The target, a GerMN domain-containing protein from Clostridioides difficile: MYSFDVDKTDLIENKVDLNKIDENTLFEELQKLKVVPESAKLNSFTTKDIDGVKTGILDVSSDFTKSNLGSDAETLMLDSVARTYIKNMNVEQIKITVDGSNYESGHIVLEEGDYLK

The starting antibody Fv: VH: DVQLQESGPSLVKPSQTLSLTCSVTGDPSKAEFLSWIRKFPGNRLEYMGYVSFTEITGYNPSLKSRISITRDTSKNQYYLDLNSVTTEDTATYYCANAFLQYWGQGTLVTVSA VL: DIVLTQSPATLSVTPGNSVSLSCRASQSVYNNLHWYQQKSHESPRLLIKFATTSVSGIPSRFSGSGSGTDFTLSINSVETEDFGMYFCQQNYYSPQTFGGGTKLEIK

Here is the predicted structure of the unmutated complex.
Amino acid sequence: MYSFDVDKTDLIENKVDLNKIDENTLFEELQKLKVVPESAKLNSFTTKDIDGVKTGILDVSSDFTKSNLGSDAETLMLDSVARTYIKNMNVEQIKITVDGSNYESGHIVLEEGDYLK
Amino acid sequence: DVQLQESGPSLVKPSQTLSLTCSVTGDPSKAEFLSWIRKFPGNRLEYMGYVSFTEITGYNPSLKSRISITRDTSKNQYYLDLNSVTTEDTATYYCANAFLQYWGQGTLVTVSA
Amino acid sequence: DIVLTQSPATLSVTPGNSVSLSCRASQSVYNNLHWYQQKSHESPRLLIKFATTSVSGIPSRFSGSGSGTDFTLSINSVETEDFGMYFCQQNYYSPQTFGGGTKLEIK
């Protein structure tokens, strides 16, 4: 699990013992760590091969983008989410979508070809 | 502790590409989000853009068609490319981490014919 | 873009006196306003983050106040090493922006 610390300006690896490791338990733990808003929902997680790269498609609800974070902190939040799923879900990169559309938060726009590695 | 150090040419001709490197030593976990900032003559600071660990980028719209920020994690290096420079791009260029807590020493780049 | 207006542009002070530096944002940045010091031939140094939060290793005579659009950096009993440029910076909206700076100089 990865979280971020604005005082140390880095990502923090958290070793957490989960009874079950899947896309839902990871999402819930990220909410407990306050990386992801508690009001957000994971709509789906699917995997596919894109140009030979194993990719996780993480589709989230619109509340995922409703943080009070500035642009730097939101970028670290996205890094934390992506690194957590890459480490635990046997994928090499992550694409985040919001209710099936490209990620847009008012601070950050991820376009169709933007993958988090 | 982390140290950041900018390197590259100190003189670039107009219309060329300015290419700078930021080298990271010490704890690389403190520089996984890397920004470029420049200081113009007259003490005006401009945030140019960043690249994150997962390669999220954000560029200042004033530079968007000319700027590229990339990284090479195997070398702990980050790169700034600024295309089609003019004399107005003369500045001291800094790299810094997230929240601009750790800064490099800066490198003066002069754009002159 | 968010414009940060710093005043005064230059502030002359005798060491031992206290000063306040102003930063005004063109629209609310909430608490996402940070203060930096830059001395001649040095890189900027973060003094205050999130408007009011002290940074480790920074002397306690530096403090920040304000929120929204109006922010103040206070220096209690200015010391000779405090002279130089002071910048505010916001990182709530893209692009991040800096103020024009206040030069603190010896009277």
């Amino acid at each position: 699990m990865y979280s971020f610390d604005v005082d140390k300006t880095d990502l923090i690896e958290n070793k957490v013992d989960l009874n079950k490791i899947d896309e839902n338990t990871l999402f819930e733990e990220l909410q407990k760590l306050k990386v992801v808003p508690e009001s957000a929902k994971l709509n789906s997680f699917t995997t596919k091969d894109i140009d030979g790269v194993k990719t996780g498609i993480l589709d989230v609800s619109s509340d995922f983008t409703k943080s009070n974070l500035g642009s730097d902190a939101e970028t670290l939040m996205l890094d934390s989410v992506a690194r957590t799923y890459i480490k635990n879900m046997n994928v090499e990169q992550i694409k985040i979508t919001v209710d099936g559309s490209n990620y847009e938060s008012g601070h950050i726009v991820l376009e169709e070809g933007d993958y988090l590695k | 502790d982390v140290q950041l150090q900018e390197s590259g040419p100190s003189l670039v001709k107009p219309s060329q590409t300015l290419s700078l490197t930021c080298s990271v030593t010490g704890d690389p976990s403190k520089a996984e989000f890397l920004s470029w900032i420049r200081k113009f003559p007259g003490n005006r600071l401009e945030y140019m853009g960043y690249v994150s660990f997962t390669e999220i980028t954000g560029y200042n719209p004033s530079l968007k068609s000319r700027i590229s920020i990339t990284r090479d994690t195997s070398k702990n290096q980050y790169y700034l490319d600024l295309n089609s420079v003019t004399t107005e791009d003369t500045a001291t260029y800094y790299c810094a981490n997230a929240f601009l807590q750790y800064w490099g020493q800066g490198t003066l780049v002069t754009v002159s014919a | 873009d968010i414009v940060l207006t710093q005043s005064p542009a230059t502030l002359s002070v005798t060491p031992g006196n206290s000063v306040s530096l102003s930063c005004r944002a063109s629209q609310s940045v909430y608490n996402n306003l940070h203060w930096y010091q830059q001395k001649s031939h040095e890189s900027p140094r973060l003094l205050i983050k999130f408007a009011t939060t002290s940074v480790s290793g920074i002397p306690s005579r530096f403090s920040g106040s304000g929120s929204g659009t109006d922010f103040t950096l206070s220096i209690n009993s200015v010391e000779t090493e405090d002279f130089g440029m002071y910048f505010c910076q916001q990182n709530y909206y893209s692009p991040q922006t800096f103020g024009g700076g206040t030069k603190l100089e010896i009277k």

The site centred on the target's helical residues from Ser71 to Arg83, flanked by Val6 to Leu11, His107, Leu116 and Lys117. Binder residues are marked VH or VL and numbered sequentially along each chain; unmarked residues are the target's. All structures and binding effects here were computed rather than measured. The parent is the best design at each stage.

## Variant 1

VH I56H+F99Y weakened predicted binding. In CDR-H2, VH His56 gained a hydrogen bond to Asp79 but gave up isoleucine's packing against Thr75 and Leu78. In CDR-H3, VH Tyr99 bonded to the Ala73 backbone but left Thr9 and Leu76. The new polar contacts apparently did not repay the lost packing.

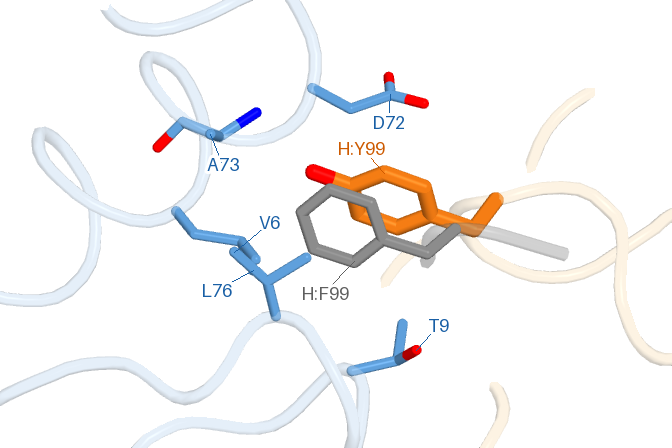
VH F99Y near Val6, Thr9, Asp72, Ala73 and Leu76, with the old side chain gray, the new one orange and target residues blue. Throughout, dashed lines are the polar contacts of just the one model drawn; a bond that most other predictions lack is treated as absent in the text.

## Variant 2

The VH F53G + VL Y92I variant had a looser modelled grip. Glycine removed the VH ring lying against Arg83. In CDR-L3, VL Ile92 kept the backbone bond to His107 but stopped packing against it and Leu69. Either lost ring could have mattered.

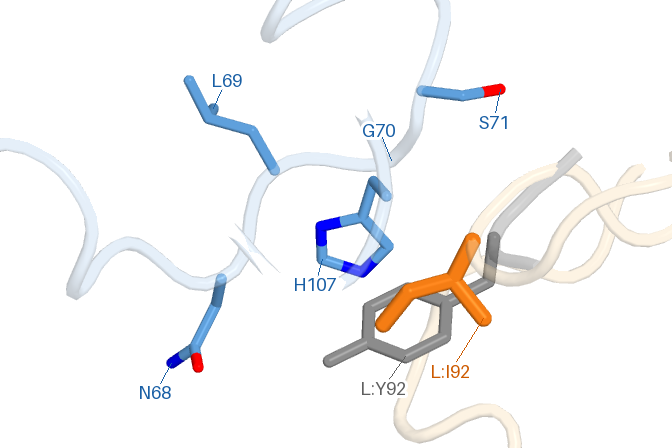
VL Y92I near Leu69, Gly70, Ser71 and His107.

## Variant 3

With VH S29T + VL F50D, the complex was predicted to be looser. VH 29 only grazed Asp10 either way. The likelier cause was in CDR-L2, where VL Asp50 abandoned phenylalanine's hydrophobic contact with Val6.

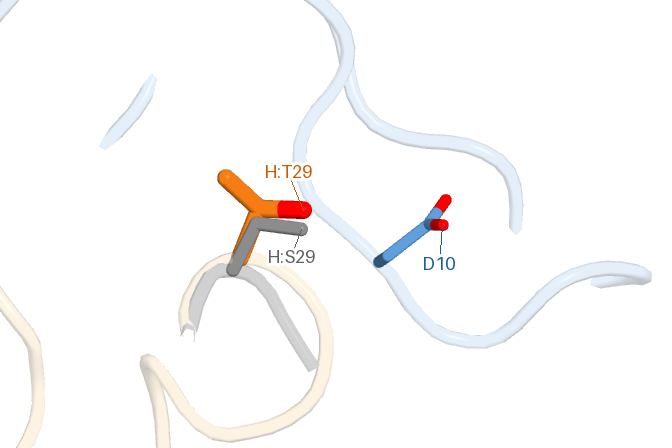
VH S29T beside Asp10.

## Variant 4

VH E32N+A98G enhanced predicted binding and became the parent. VH Asn32, in CDR-H1, gave up a salt bridge to Arg83, while VH 98 still only brushed Thr9. The contacts did not explain the gain, though the salt bridge was evidently dispensable.

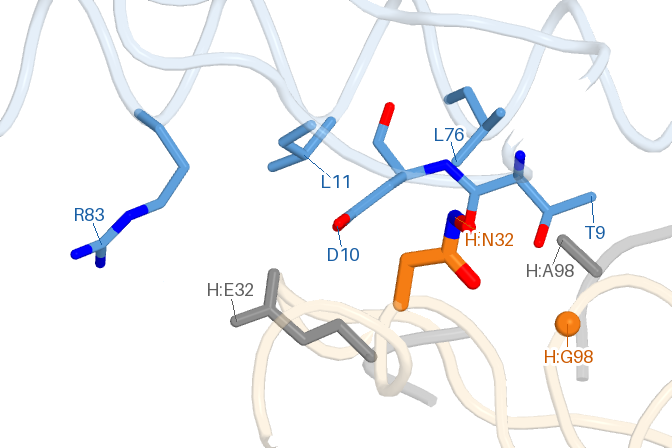
VH E32N+A98G near Thr9, Asp10, Leu11, Leu76 and Arg83.

## Variant 5

The computed grip of VH G98L + VL Y93L was far looser. VL 93 still touched His107. VH Leu98 newly packed against Thr9, Asp72 and Leu76, but VH Phe33 and VH Phe99 both lost Leu76, suggesting that the added bulk displaced its neighbours.

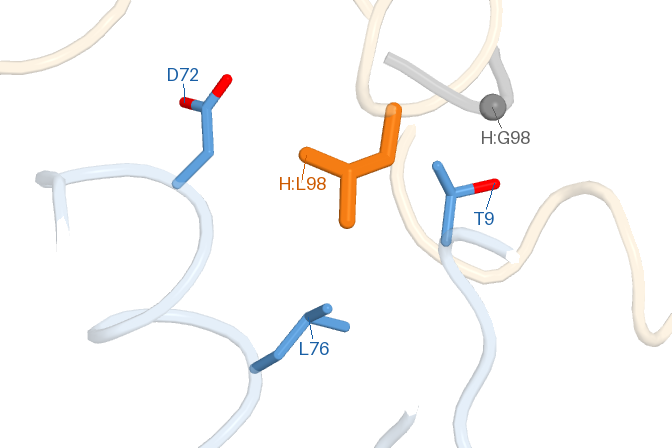
VH G98L near Thr9, Asp72 and Leu76.

## Variant 6

The complex bearing VH S29N+T54W was predicted to be far looser, and no reliable pose emerged. VH Ser29 had been peripheral, whereas VH Thr54 had hydrogen-bonded to Asp79 and the Lys117 backbone while nestling against Leu116. Tryptophan probably could not fit there.

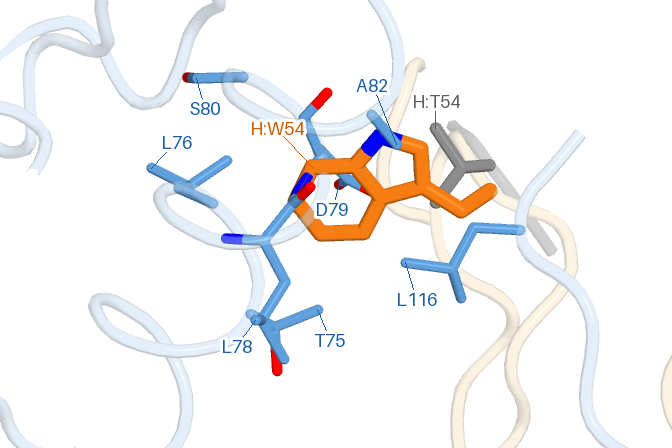
VH T54W laid onto the earlier pose, near Leu78, Asp79, Ala82 and Leu116.

## Variant 7

VH T54F + VL Y93H sharply impaired predicted binding, leaving the binder's placement uncertain. VL Tyr93 had rested on His107, so that swap may have contributed, but again a bulky ring had replaced the threonine that bonded to Asp79.

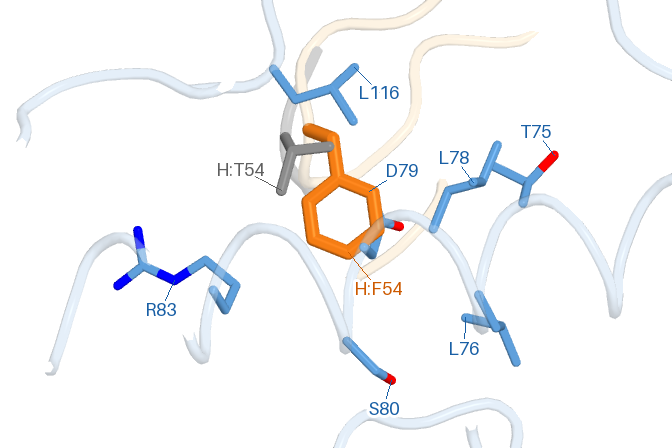
VH T54F overlaid on the earlier pose, near Asp79, Arg83 and Leu116.

## Variant 8

VH N32R+F99L gripped about as tightly as the parent in the model, and was not kept. VH 32 stayed clear of the target. VH Leu99 traded packing on Thr9, Asp72 and Leu76 for a backbone bond to Thr9, so the ring seemed replaceable.

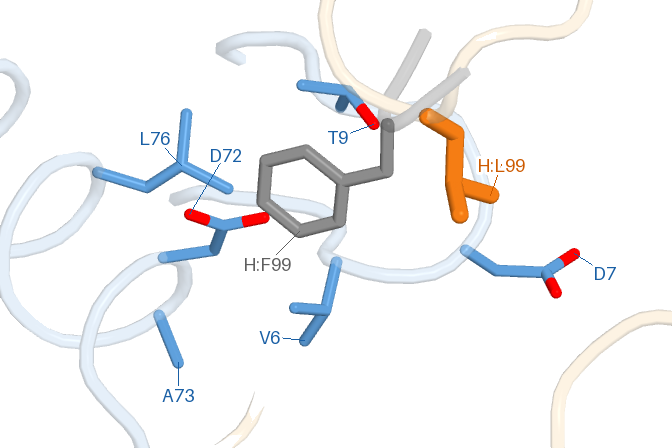
VH F99L near Thr9, Asp72 and Leu76.

## Variant 9

With VH Y50I+F99H, the predicted complex was far looser and had no dependable pose. VH Tyr50 had both packed against and hydrogen-bonded to Thr75, and isoleucine lacks its reach and hydroxyl. Since VH 99 had tolerated leucine, losing tyrosine was the stronger suspect, though histidine was not cleared.

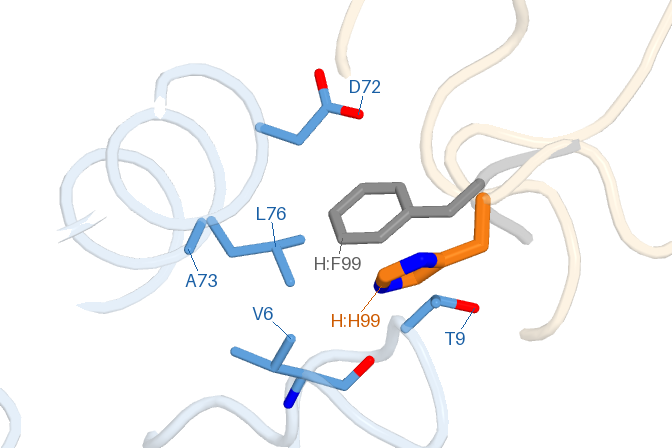
VH F99H placed on the earlier pose, near Thr9, Asp72 and Leu76.

## Variant 10

VH F33W + VL Q96N strengthened predicted binding and became the parent. VH Trp33 kept Thr75 and Leu76 and extended to Thr9 and Asp72, while the shorter VL Asn96 retained the hydrogen bond to Asp72. VH Phe99 also gained a backbone bond to Thr9, and VL Phe50 reached Asp7. The indole's broader coverage plausibly helped, though neither swap was tested alone.

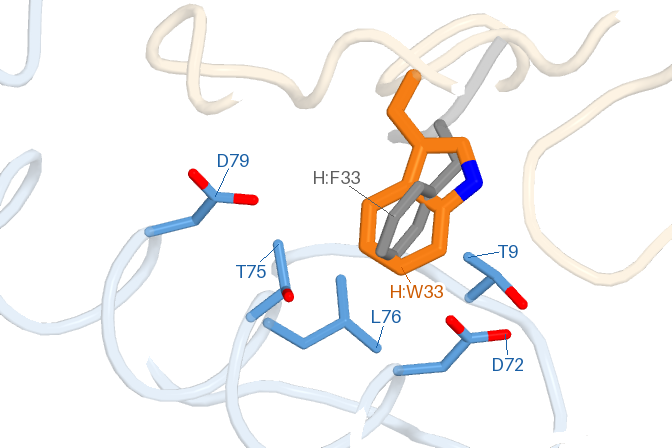
VH F33W near Thr9, Asp72, Thr75 and Leu76.

## Variant 11

The modelled grip of VH E55G+Q101D was looser. VH Glu55 had merely skimmed Lys117, and VH 101 made no lasting contact either way. Elsewhere, VH Phe99 lost its packing on Thr9 and VL Tyr92 lost His107, hinting at an indirect effect.

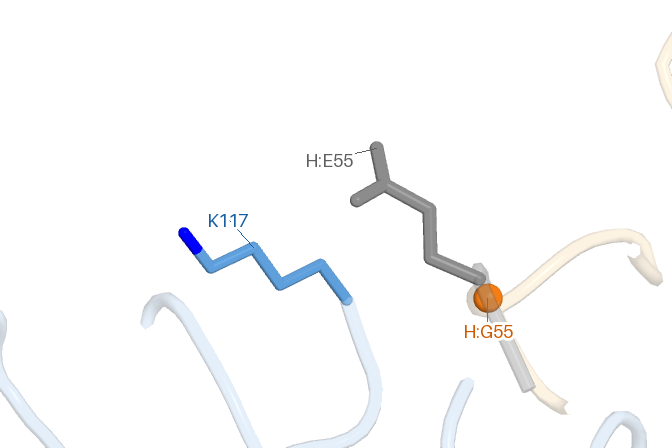
VH E55G beside Lys117.

## Variant 12

The complex with VH S29A+W33F was computed to be looser. VH 29 stayed off the target, while restoring VH Phe33 surrendered Thr9 and Asp72. Because VL Asn96 was still present, this supported a contribution from tryptophan itself.

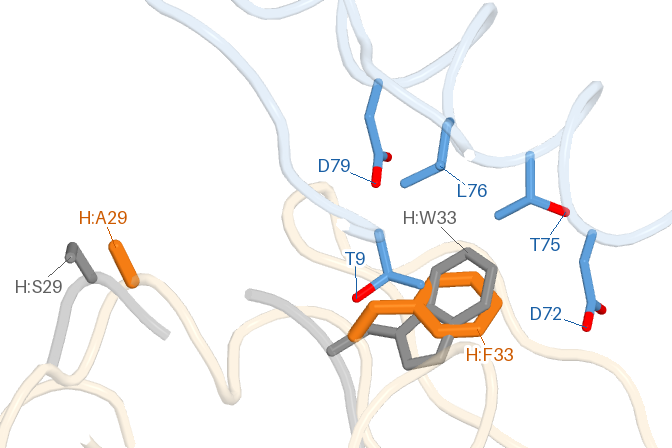
VH S29A+W33F, with Thr9, Asp72, Thr75, Leu76 and Asp79 drawn.

## Variant 13

VH N32Y+E55G had essentially no net effect on predicted binding, and the parent stayed. Neither new residue engaged the target. Glycine being tolerated here pointed to VH Q101D as the likelier liability in variant 11.

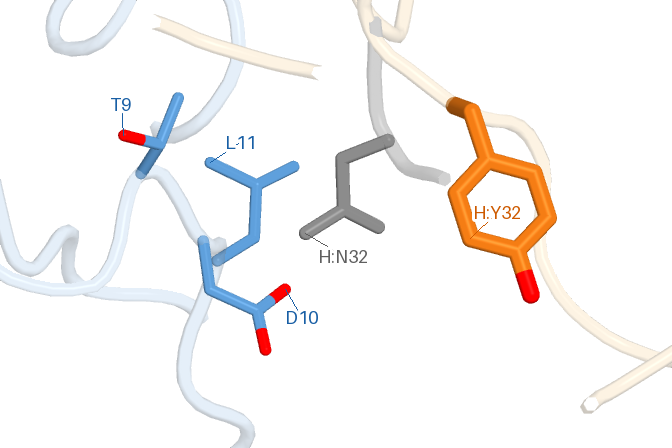
VH N32Y near Thr9, Asp10 and Leu11.

## Variant 14

VH T54V+I56L had a far looser predicted grip. Valine resembles threonine in shape but has no hydroxyl: VH Val54 kept its packing and the Lys117 backbone bond, yet lost its hydrogen bonding to Asp79. VH Leu56 also let go of Leu78. Small size alone was apparently insufficient at VH 54, although both swaps may have cost something.

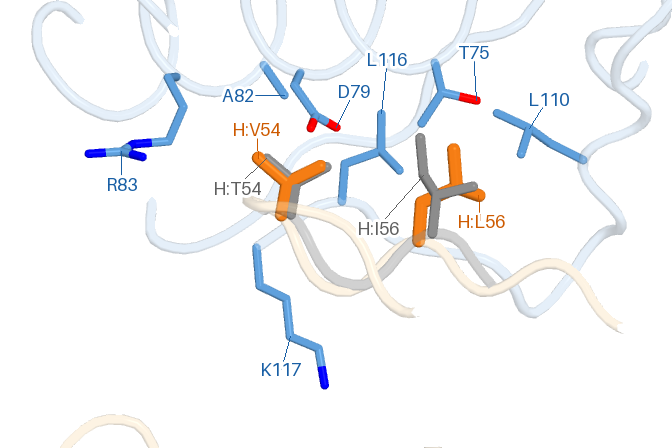
VH T54V+I56L near Thr75, Asp79, Leu116 and Lys117.

## Variant 15

With VH T54R+F99L, the modelled complex was much looser and lacked a trustworthy pose. Leucine at VH 99 had been tolerated earlier, which implicated arginine. Despite a charge complementary to Asp79, it was probably too long for threonine's niche, which Arg83 and Lys117 also flanked.

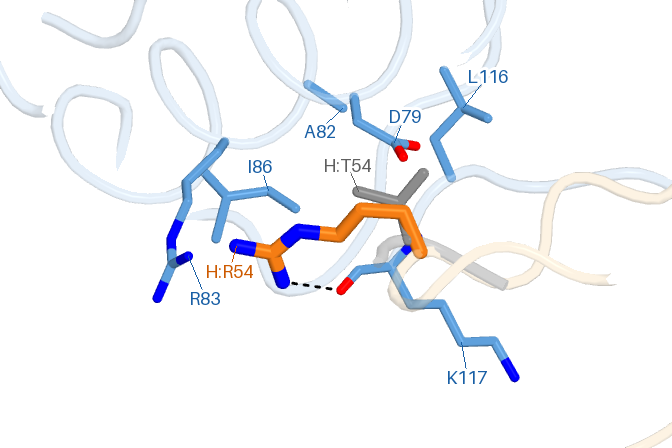
VH T54R near Asp79, Arg83, Leu116 and Lys117.

## Variant 16

VH F99N + VL Y92H left predicted binding about level and was not carried forward. VH Asn99 kept the backbone bond to Thr9 and, instead of packing there, touched Lys8 and bonded to the Asp7 backbone. VL His92 stopped packing on His107 but preserved backbone bonds to it and Ser71. Those retained bonds may have cushioned both swaps.

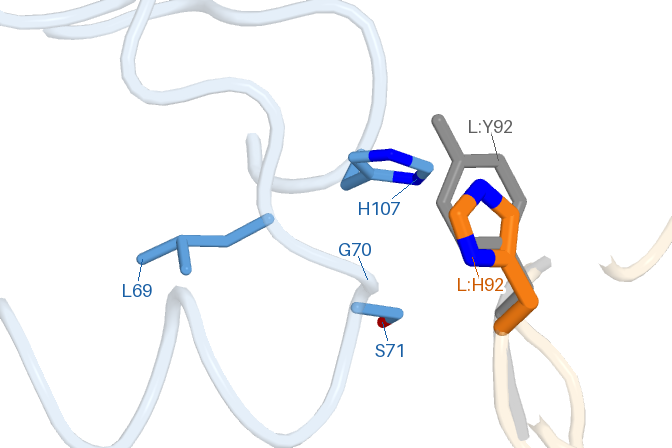
VL Y92H near Gly70, Ser71 and His107.

## Variant 17

The expected grip of VH T54L+I56F was far looser, with no convincing pose. Leucine removed the hydroxyl that had bonded to Asp79, and phenylalanine added bulk where isoleucine had fitted against Thr75, Leu78 and Leu116. Together they probably disrupted the seating of CDR-H2.

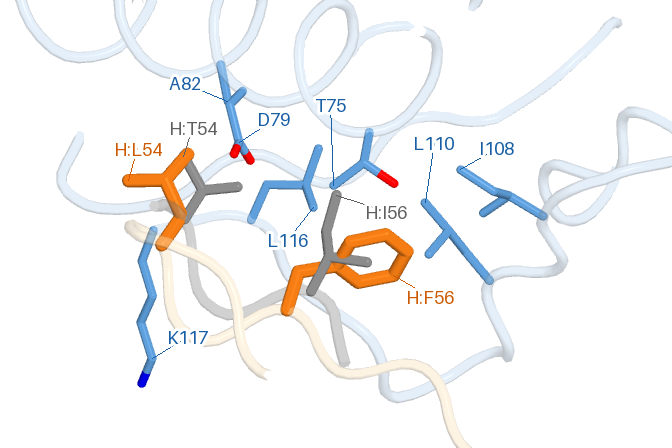
VH T54L+I56F near Thr75, Asp79, Leu116 and Lys117.

## What the target wants

The best design was variant 10, carrying VH E32N+F33W+A98G + VL Q96N. Its interface was modelled with confidence, and it was predicted to bind far better than the start.

Its sequence: VH: DVQLQESGPSLVKPSQTLSLTCSVTGDPSKANWLSWIRKFPGNRLEYMGYVSFTEITGYNPSLKSRISITRDTSKNQYYLDLNSVTTEDTATYYCANGFLQYWGQGTLVTVSA VL: DIVLTQSPATLSVTPGNSVSLSCRASQSVYNNLHWYQQKSHESPRLLIKFATTSVSGIPSRFSGSGSGTDFTLSINSVETEDFGMYFCQQNYYSPNTFGGGTKLEIK

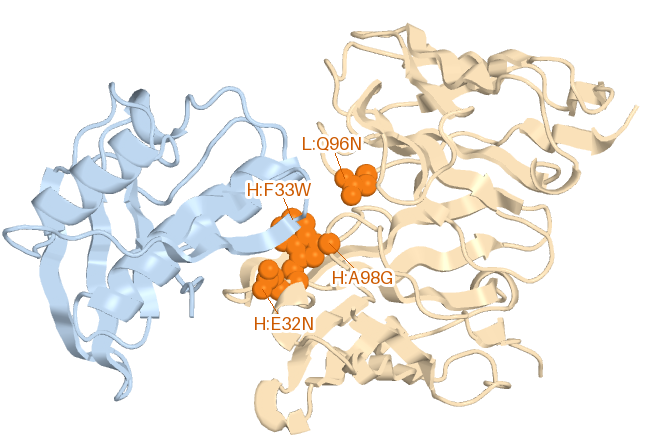
The final complex, with the target pale blue, the binder pale orange and side chains that differ from the start as orange spheres.

The predictions favored small hydroxyl side chains facing Asp79, supplied by VH Ser52 and VH Thr54. Every variant replacing that threonine fared far worse, though each carried a second swap. Around this polar anchor, they favored close packing: VH Trp33 across Thr9, Asp72, Thr75 and Leu76, VH Tyr50 on Thr75, and VH Ile56 against Leu78 and Leu116. Rings also appeared useful at VH 53, beside Arg83, and VL 50, over Val6. Asp72 was met by the amides of VL Asn91 and VL Asn96, while VL 92 held Ser71 and His107 through its backbone.

VH 32, 55 and 99 each accepted different chemistry in at least one pairing, and a salt bridge to Arg83 was unnecessary. The predictions argued against bulk or loss of the hydroxyl at VH 54 and, less firmly, against a large residue at VH 98, shrinking VH Trp33, replacing VH Tyr50 or VH Ile56, and aspartate at VL 50 or VH 101.